# Tuning a minibinder against chorismate mutase

Chorismate mutase converts chorismate to prephenate on the way to phenylalanine and tyrosine. The target here came from Micromonosporaceae and may be one domain of the enzyme.

Target sequence: MTTGVTALPPEKFAPDPAGGPCDPLDDLLITLLIDRTLRARDHHAARCEAGLPARKMAWEYAMVKRYAARLGPNGAEIARAVLALAHSGESLPPAA

The starting binder, 74 residues long: MSNKELIKKFFEVMKERQPKTEDELDRALQQAIAEVAAAEPSPSKKEAQKEFLEDLYEGYKGGDPKEFERFALA

This is the structural model for those sequences.
Amino acid sequence: MTTGVTALPPEKFAPDPAGGPCDPLDDLLITLLIDRTLRARDHHAARCEAGLPARKMAWEYAMVKRYAARLGPNGAEIARAVLALAHSGESLPPAA
Amino acid sequence: MSNKELIKKFFEVMKERQPKTEDELDRALQQAIAEVAAAEPSPSKKEAQKEFLEDLYEGYKGGDPKEFERFALA
């Protein structure tokens, strides 16, 4: 006899693993958010060096509209949080 | 003026003038620039404020003005 459970759906009978099935996707999302934040802050600094306001409000609004168009109203909320992260002066953790 | 005060001033002028045509929109922008400039003695700060108001104008024209106002003031 083999030792496994056969014919049973894993979701109903298996204990949950320590991590969730979306953990690798969340790791990718976090990596992209860090990269976007650093790029946005570099761009804000470059604009200040050129004598311009740090933020380009029209671009930020267009980004919010783009998120909402592809993800719905929650996409607008996500976009605003992404912008808030970029506008914050807090140091990011060291690169992995 | 802080950026939030500039935003409020910009929309105050837009609400006062209710511009509909491109010419009316441009005149409203120029009024906002002139009013902000009158309160600022530094030439470099005047230029930065003008650039910020022109950025707001671009956003205002690029979508629904009420939605843009909420975004800008949030």

The site combined a target loop, including Leu52, Pro53 and Lys56, with helical surface around Met57, Tyr61 and Lys65. The binder met it mainly with its third and fourth helices. All structures and binding effects described here were computed, not measured.

## Mutant 1

With aspartate 64 changed to glutamate and glutamate 67 to phenylalanine, the binder was predicted to be inferior to the starting design. Its Asp64 had only grazed the target's Tyr61, while its Glu67 had hydrogen-bonded to that residue. A phenylalanine side chain cannot make that bond, which may have mattered, though no reliable complex emerged to check.

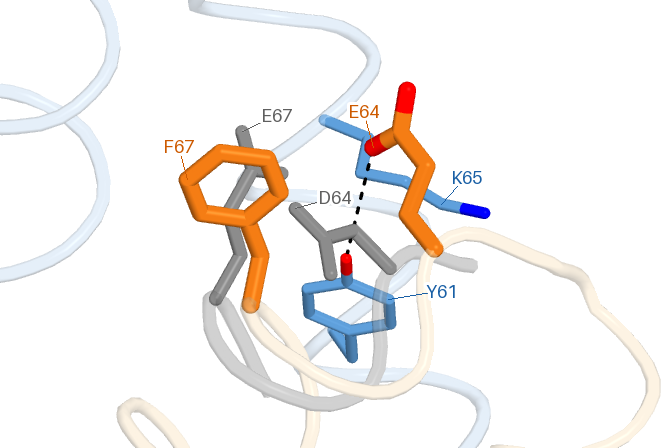
Aspartate 64 to glutamate and glutamate 67 to phenylalanine near the target's Tyr61 and Lys65, with old side chains gray, new ones orange and target residues blue. Here and below, any dashes link polar atoms that lie close in one sampled model; the discussion ignores those that don't recur across predictions.

## Mutant 2

When glycine 63 became serine and aspartate 64 became glutamate, the starting design remained the better predicted binder. Both loop residues had barely reached the target, so contacts do not explain the mutant's uncertain placement. The loop may have needed glycine's flexibility.

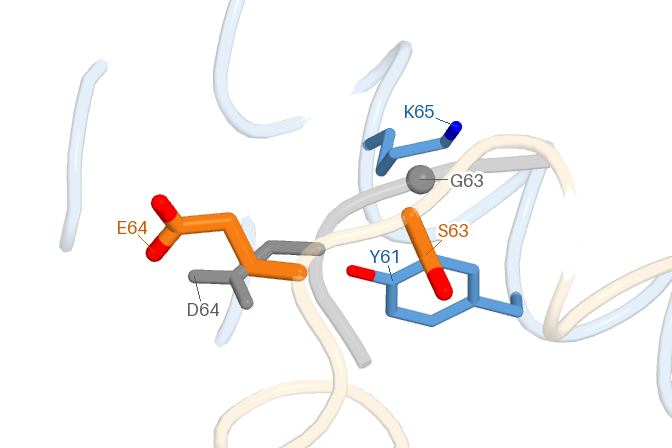
Glycine 63 to serine and aspartate 64 to glutamate, with the target's Tyr61 and Lys65.

## Mutant 3

Applied together, aspartate 55 to glutamate, glycine 62 to threonine and phenylalanine 71 to arginine disfavored predicted binding. No dependable pose was found. The binder's Asp55 had formed a salt bridge with the target's Lys56 and hydrogen bonds to the backbone of Met57 and Ala58. Glutamate keeps the charge but may be too long for that geometry.

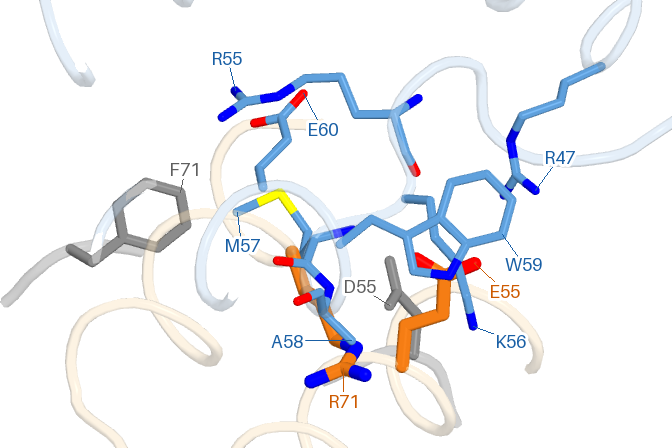
Phenylalanine 71 to arginine and aspartate 55 to glutamate, overlaid on the earlier pose near the target's Lys56, Met57 and Glu60.

## Mutant 4

Glutamate 51 to glutamine with phenylalanine 71 to tyrosine reduced predicted affinity and left the docking unresolved. The binder's Glu51 had rested on the target's Leu52 and Pro53, and its Phe71 on the target's Met57, Glu60, Tyr61, Val64 and Leu83. That largely greasy patch may have had no room for an added hydroxyl.

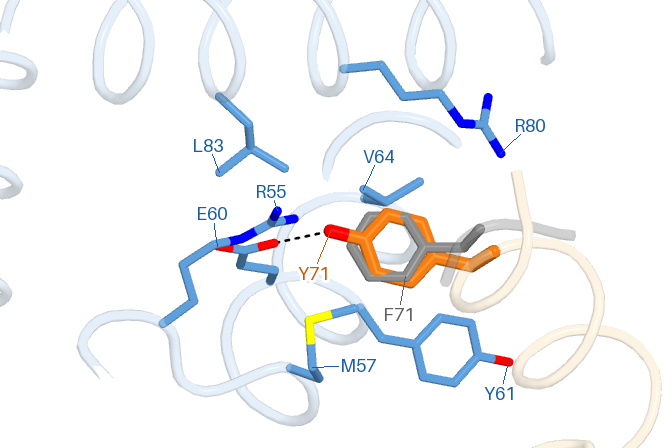
Phenylalanine 71 to tyrosine among the target's Met57, Tyr61, Val64 and Leu83.

## Mutant 5

Carrying lysine 45 to aspartate, glycine 62 to threonine and phenylalanine 71 to arginine, the binder was expected to underperform the starting design. Its Lys45 had made no steady contact, while its Gly62 backbone had hydrogen-bonded to the target's Lys65. Branched threonine or a buried arginine could each explain the lack of a convincing pose.

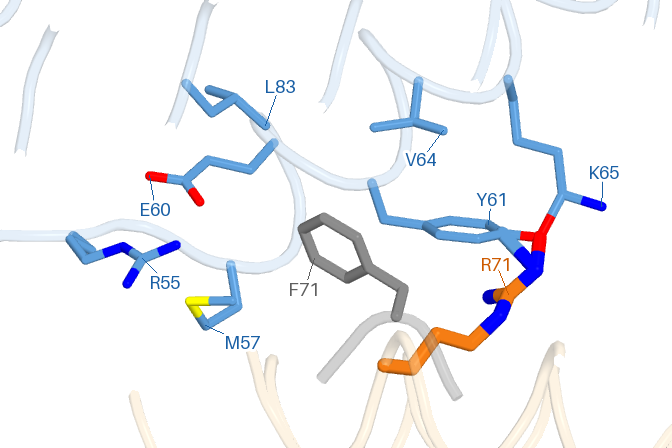
Phenylalanine 71 to arginine, with the target's Met57, Glu60, Tyr61 and Val64.

## Mutant 6

With alanine 48 changed to isoleucine and phenylalanine 71 to leucine, the binder was predicted to be about equivalent to the starting design, which was kept. Ile48 packed against the target's Gly51 and Leu52, where alanine had made only glancing contact. Leu71 gave up the target's Met57 and Leu83, kept Glu60, Tyr61 and Val64, and added a backbone hydrogen bond to Arg55.

Elsewhere, the binder's Glu67 gained a salt bridge to the target's Arg80, while its Glu58 lost one to Lys56. Gains and losses seemed to cancel.

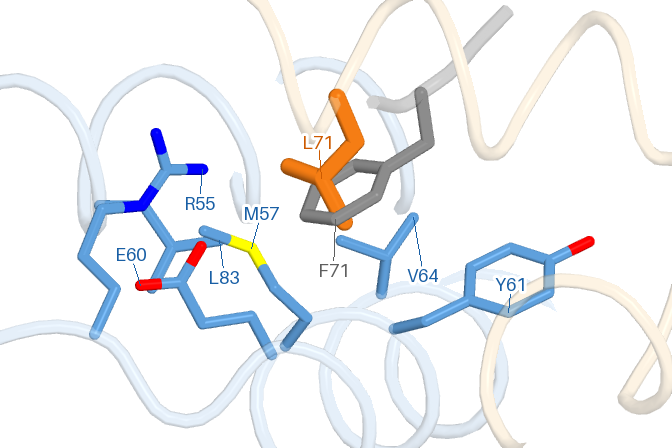
Phenylalanine 71 to leucine, with the target's Arg55, Glu60, Tyr61 and Val64.

## Mutant 7

When glutamate 58 became glutamine, phenylalanine 71 arginine and alanine 72 leucine, the starting design was still the stronger predicted binder. Neutral glutamine could not keep the salt bridge to the target's Lys56, and arginine again brought charge to a nonpolar patch. With no trustworthy pose, the effects could not be separated.

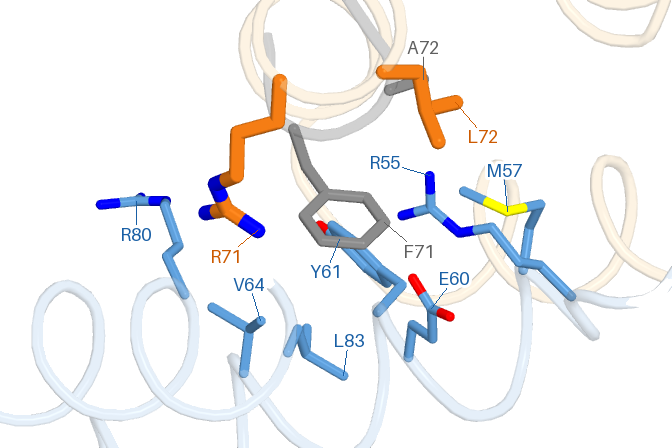
Phenylalanine 71 to arginine and alanine 72 to leucine, near the target's Arg55, Met57 and Tyr61.

## Mutant 8

Changing phenylalanines 68 and 71 to lysine disfavored computed binding. Both rings had packed against the target's Tyr61. Charged amines are costly to strip of water, which may be why the mutant found no clear seat.

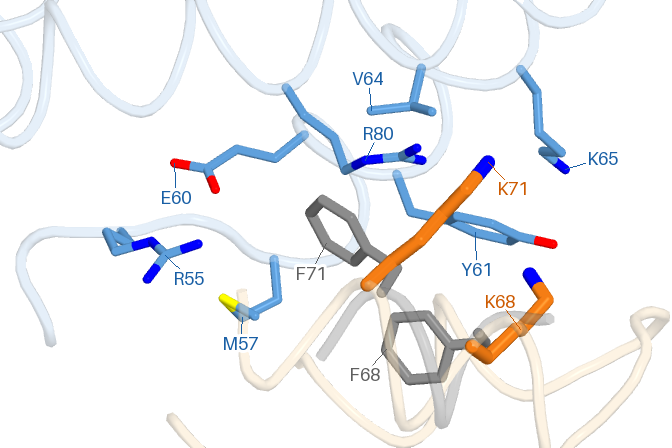
Phenylalanines 68 and 71 to lysine, overlaid on the earlier pose near the target's Met57 and Tyr61.

## Mutant 9

Glycine 62 to serine with phenylalanine 71 to arginine lowered predicted affinity, and the complex was uncertain. Serine could in principle retain the backbone bond to the target's Lys65. Arginine was the likelier culprit, since every mutant containing it at position 71 had fared poorly, though it was never tested alone.

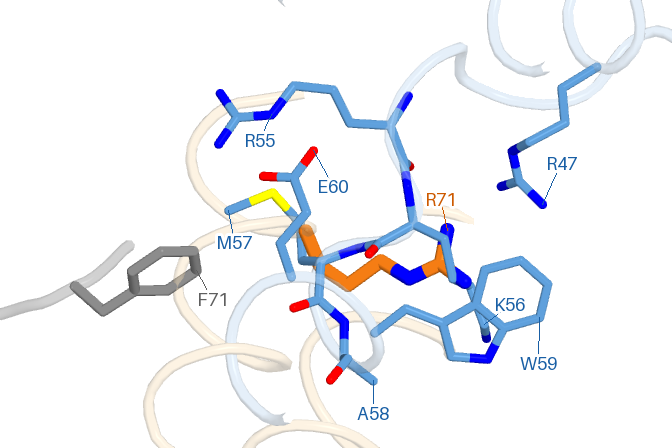
Phenylalanine 71 to arginine, overlaid on the earlier pose near the target's Arg55, Met57 and Glu60.

## Mutant 10

With aspartate 55 and glutamate 67 turned to proline and alanine 72 to isoleucine, the binder was expected to trail the starting design. It could not be placed reliably. The prolines removed carboxylates that had bonded to the target's Lys56 and Tyr61, and may also have distorted the binder's third and fourth helices.

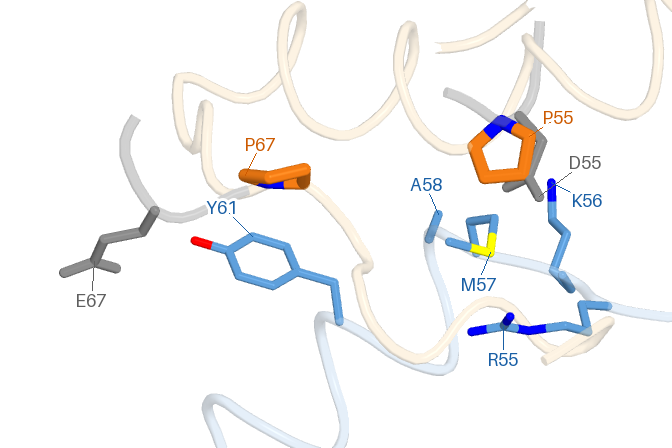
Aspartate 55 and glutamate 67 to proline, overlaid on the earlier pose near the target's Lys56, Met57 and Tyr61.

## Mutant 11

With phenylalanines 52 and 71 both changed to leucine, the binder was predicted to be superior, and it became the best design so far. Its Leu52 stayed on the target's Pro53 but let go of Met57, while its Leu71 made the same contacts as in mutant 6. The binder's Ile7 and Phe68 now packed on the target's Met57, and its Asp64 gained a backbone hydrogen bond to Tyr61.

Smaller side chains may have let the surfaces settle together. Leu71 had brought no clear gain in mutant 6, so the credit belonged to the pair.

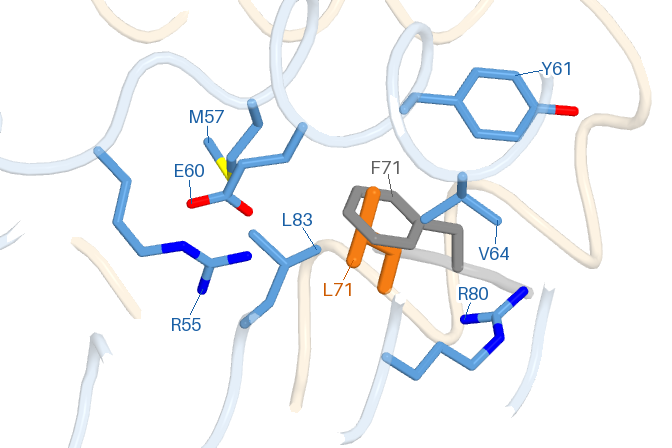
Phenylalanine 71 to leucine, with the target's Arg55, Met57, Glu60, Tyr61 and Val64.

## Mutant 12

When asparagine 3 became tryptophan, alanine 39 glutamate and glycine 62 serine, the best design so far was outperformed by a wide margin in predicted binding. All three mutations were carried forward. Asn3 had only brushed the target's Pro53, whereas the broad tryptophan ring packed on both Leu52 and Pro53 of that loop. Ser62 kept the backbone bond to the target's Lys65 and added a side-chain hydrogen bond to it.

Position 39 made no steady contact before or after, and the binder's Ile7 lost its packing on the target's Met57. Trp3 and Ser62 were plausible contributors, but neither was isolated.

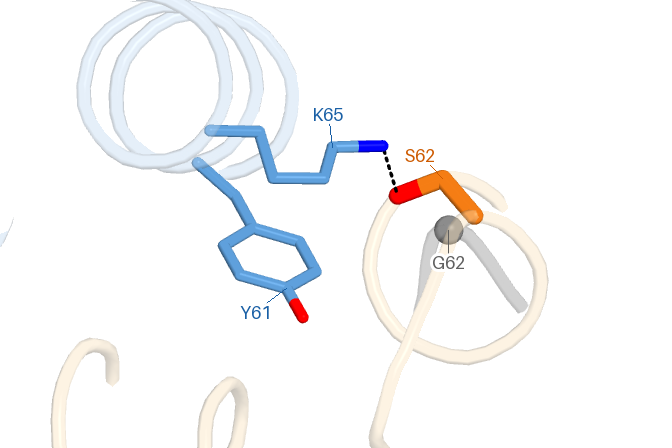
Glycine 62 to serine, with the target's Tyr61 and Lys65.

## Mutant 13

Applied to this new design, leucine 52 to methionine, alanine 72 to serine and alanine 74 to leucine strongly disfavored predicted binding. No credible pose remained. The binder's Leu52 had packed on the target's Pro53, and its Ala74 backbone had bonded to Arg55. Floppier methionine or a bulkier chain end may have upset that fit.

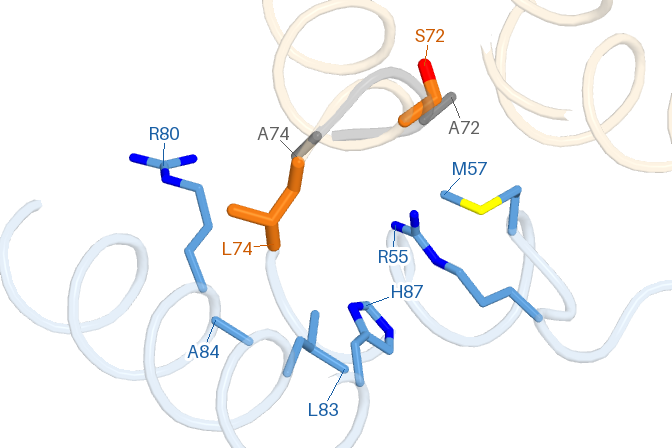
Alanine 74 to leucine and alanine 72 to serine, near the target's Arg55, Met57 and Leu83.

## Mutant 14

Serine 62 to tyrosine, aspartate 64 to tryptophan and phenylalanine 68 to leucine sharply reduced predicted affinity and left the pose in doubt. Two large rings replaced small residues that had hydrogen-bonded to the target's Lys65 and Tyr61, possibly crowding the binder's turn. Leucine also offered less surface to the target's Met57 and Tyr61.

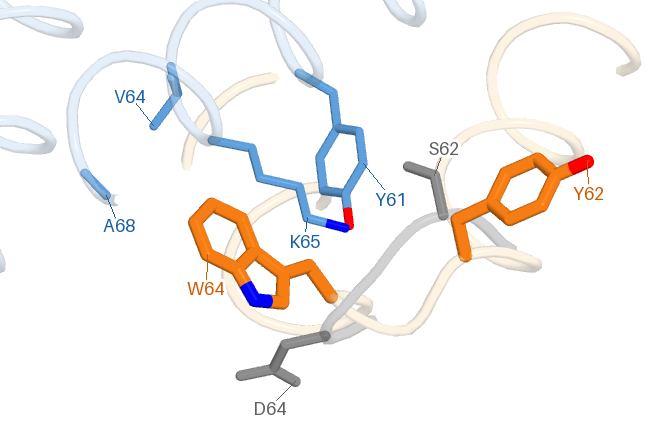
Serine 62 to tyrosine and aspartate 64 to tryptophan, near the target's Tyr61, Val64 and Lys65.

## Mutant 15

Carrying glutamate 51 to leucine and alanine 72 to phenylalanine, the binder was expected to fall far short of the best design so far. Its Glu51 had packed on the target's Leu52, and its Ala72 had skimmed Arg55 and Met57. The ring may not have fitted, but without a settled pose the cause stayed unclear.

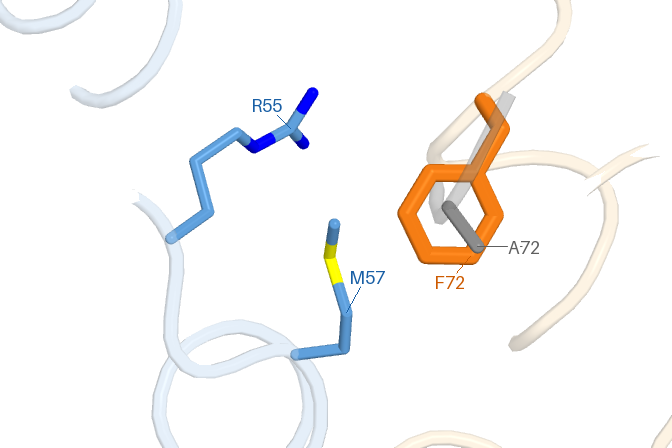
Alanine 72 to phenylalanine, with the target's Arg55 and Met57.

## Mutant 16

With tryptophan 3 changed to lysine and arginine 70 to alanine, the binder was predicted to be far inferior. Lys3 lost the packing on the target's Leu52 and Pro53 and merely grazed Ala54. The binder's Arg70 had formed a salt bridge with the target's Glu77 and packed against Arg80 despite their like charges, but alanine held neither.

The binder's Leu52 regained the target's Met57, and its Glu58 bridged to Lys56. These gains apparently could not offset the losses at both edges of the interface.

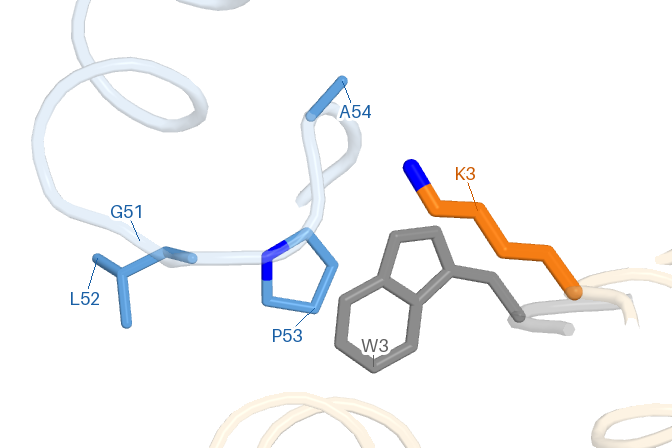
Tryptophan 3 to lysine, with the target's Leu52, Pro53 and Ala54.

## Mutant 17

When alanine 48 became isoleucine, glutamate 67 glutamine and phenylalanine 68 tyrosine, the best design so far remained much the better predicted binder. The mutant's placement was unreliable. Ile48 had been tolerated in mutant 6, which pointed toward the other two. Glutamine could not keep the salt bridge to the target's Arg80, and tyrosine added a hydroxyl near the target's Met57 and Tyr61.

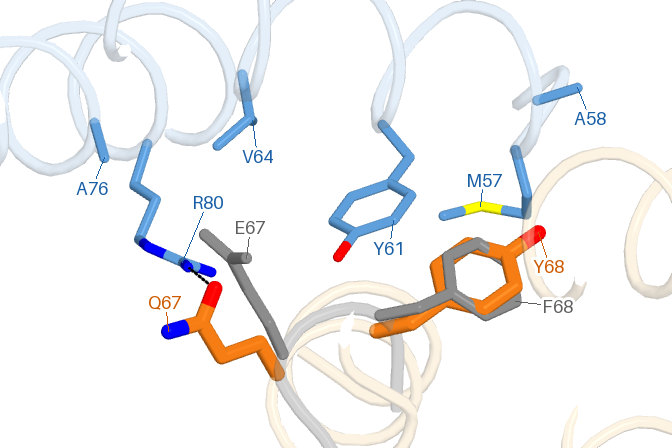
Phenylalanine 68 to tyrosine and glutamate 67 to glutamine, near the target's Met57, Tyr61 and Arg80.

## Mutant 18

Together, isoleucine 7 to leucine, glycine 63 to valine and arginine 70 to aspartate heavily disfavored computed binding, with no firm pose. Aspartate put a negative charge where arginine had paired with the target's Glu77. Valine may also have strained the binder's loop, in line with mutant 2.

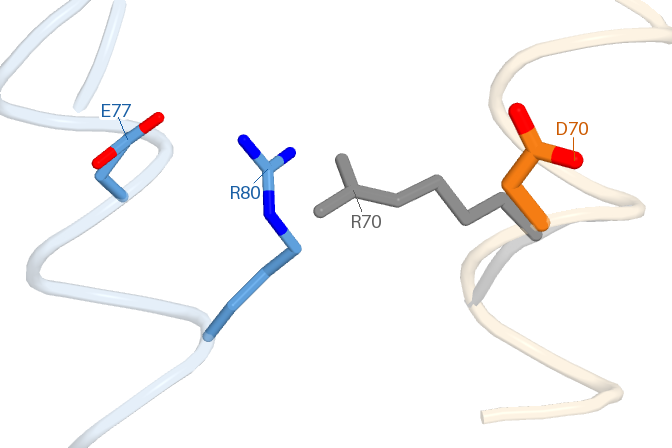
Arginine 70 to aspartate, with the target's Glu77 and Arg80.

## Mutant 19

Aspartate 55 to serine, serine 62 to aspartate and glycine 63 to alanine greatly reduced predicted affinity and gave no convincing complex. Ser55 lacked the charge to pair with the target's Lys56. Asp62 might have suited the target's Lys65, but any benefit was hidden in a mutant that also lost Asp55 and the loop glycine.

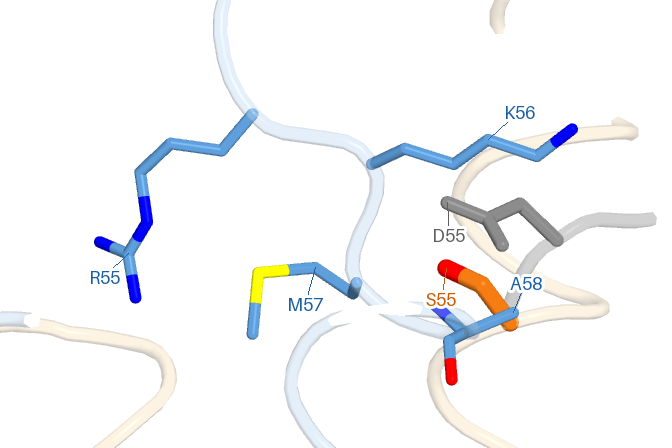
Aspartate 55 to serine, with the target's Lys56, Met57 and Ala58.

## What this target wants

The best design overall was mutant 12, which combined Trp3, Glu39, Leu52, Ser62 and Leu71. It was predicted to bind far better than the starting design, with a confidently modelled interface.

Final sequence: MSWKELIKKFFEVMKERQPKTEDELDRALQQAIAEVAAEEPSPSKKEAQKELLEDLYEGYKSGDPKEFERLALA

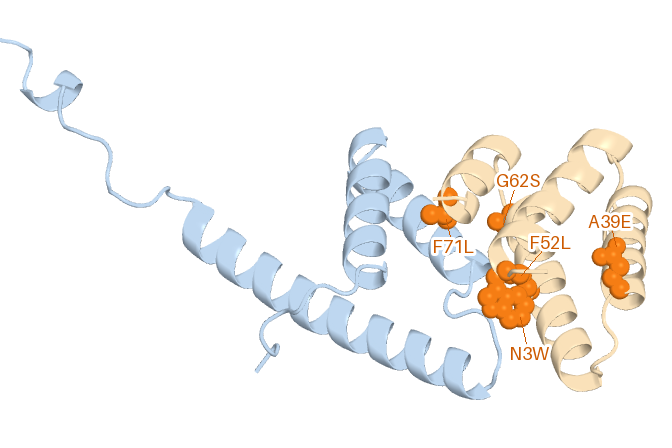
The final complex, with the target pale blue, the binder pale orange and side chains that differ from the start as orange spheres.

The predictions favored a nonpolar center on the binder, with Leu56 and Phe68 against the target's Met57, and Phe68 and Leu71 against its Tyr61. The target's Leu52 and Pro53 suited a broad ring at binder position 3, supported by the binder's Glu51 and Leu52.

Around that center, they favored well-matched polar partners: aspartate at binder position 55 for the target's Lys56 and neighboring backbone, serine at 62 for its Lys65, glutamate at 67 for its Tyr61 and Arg80, and arginine at 70 for its Glu77.

Because mutations always came in groups, the cautions are inferences. The predictions argued against charge or hydroxyls at binder positions 68 and 71, replacing Asp55 or Gly63, enlarging Asp64 or Ala72, and putting proline in the contact helices.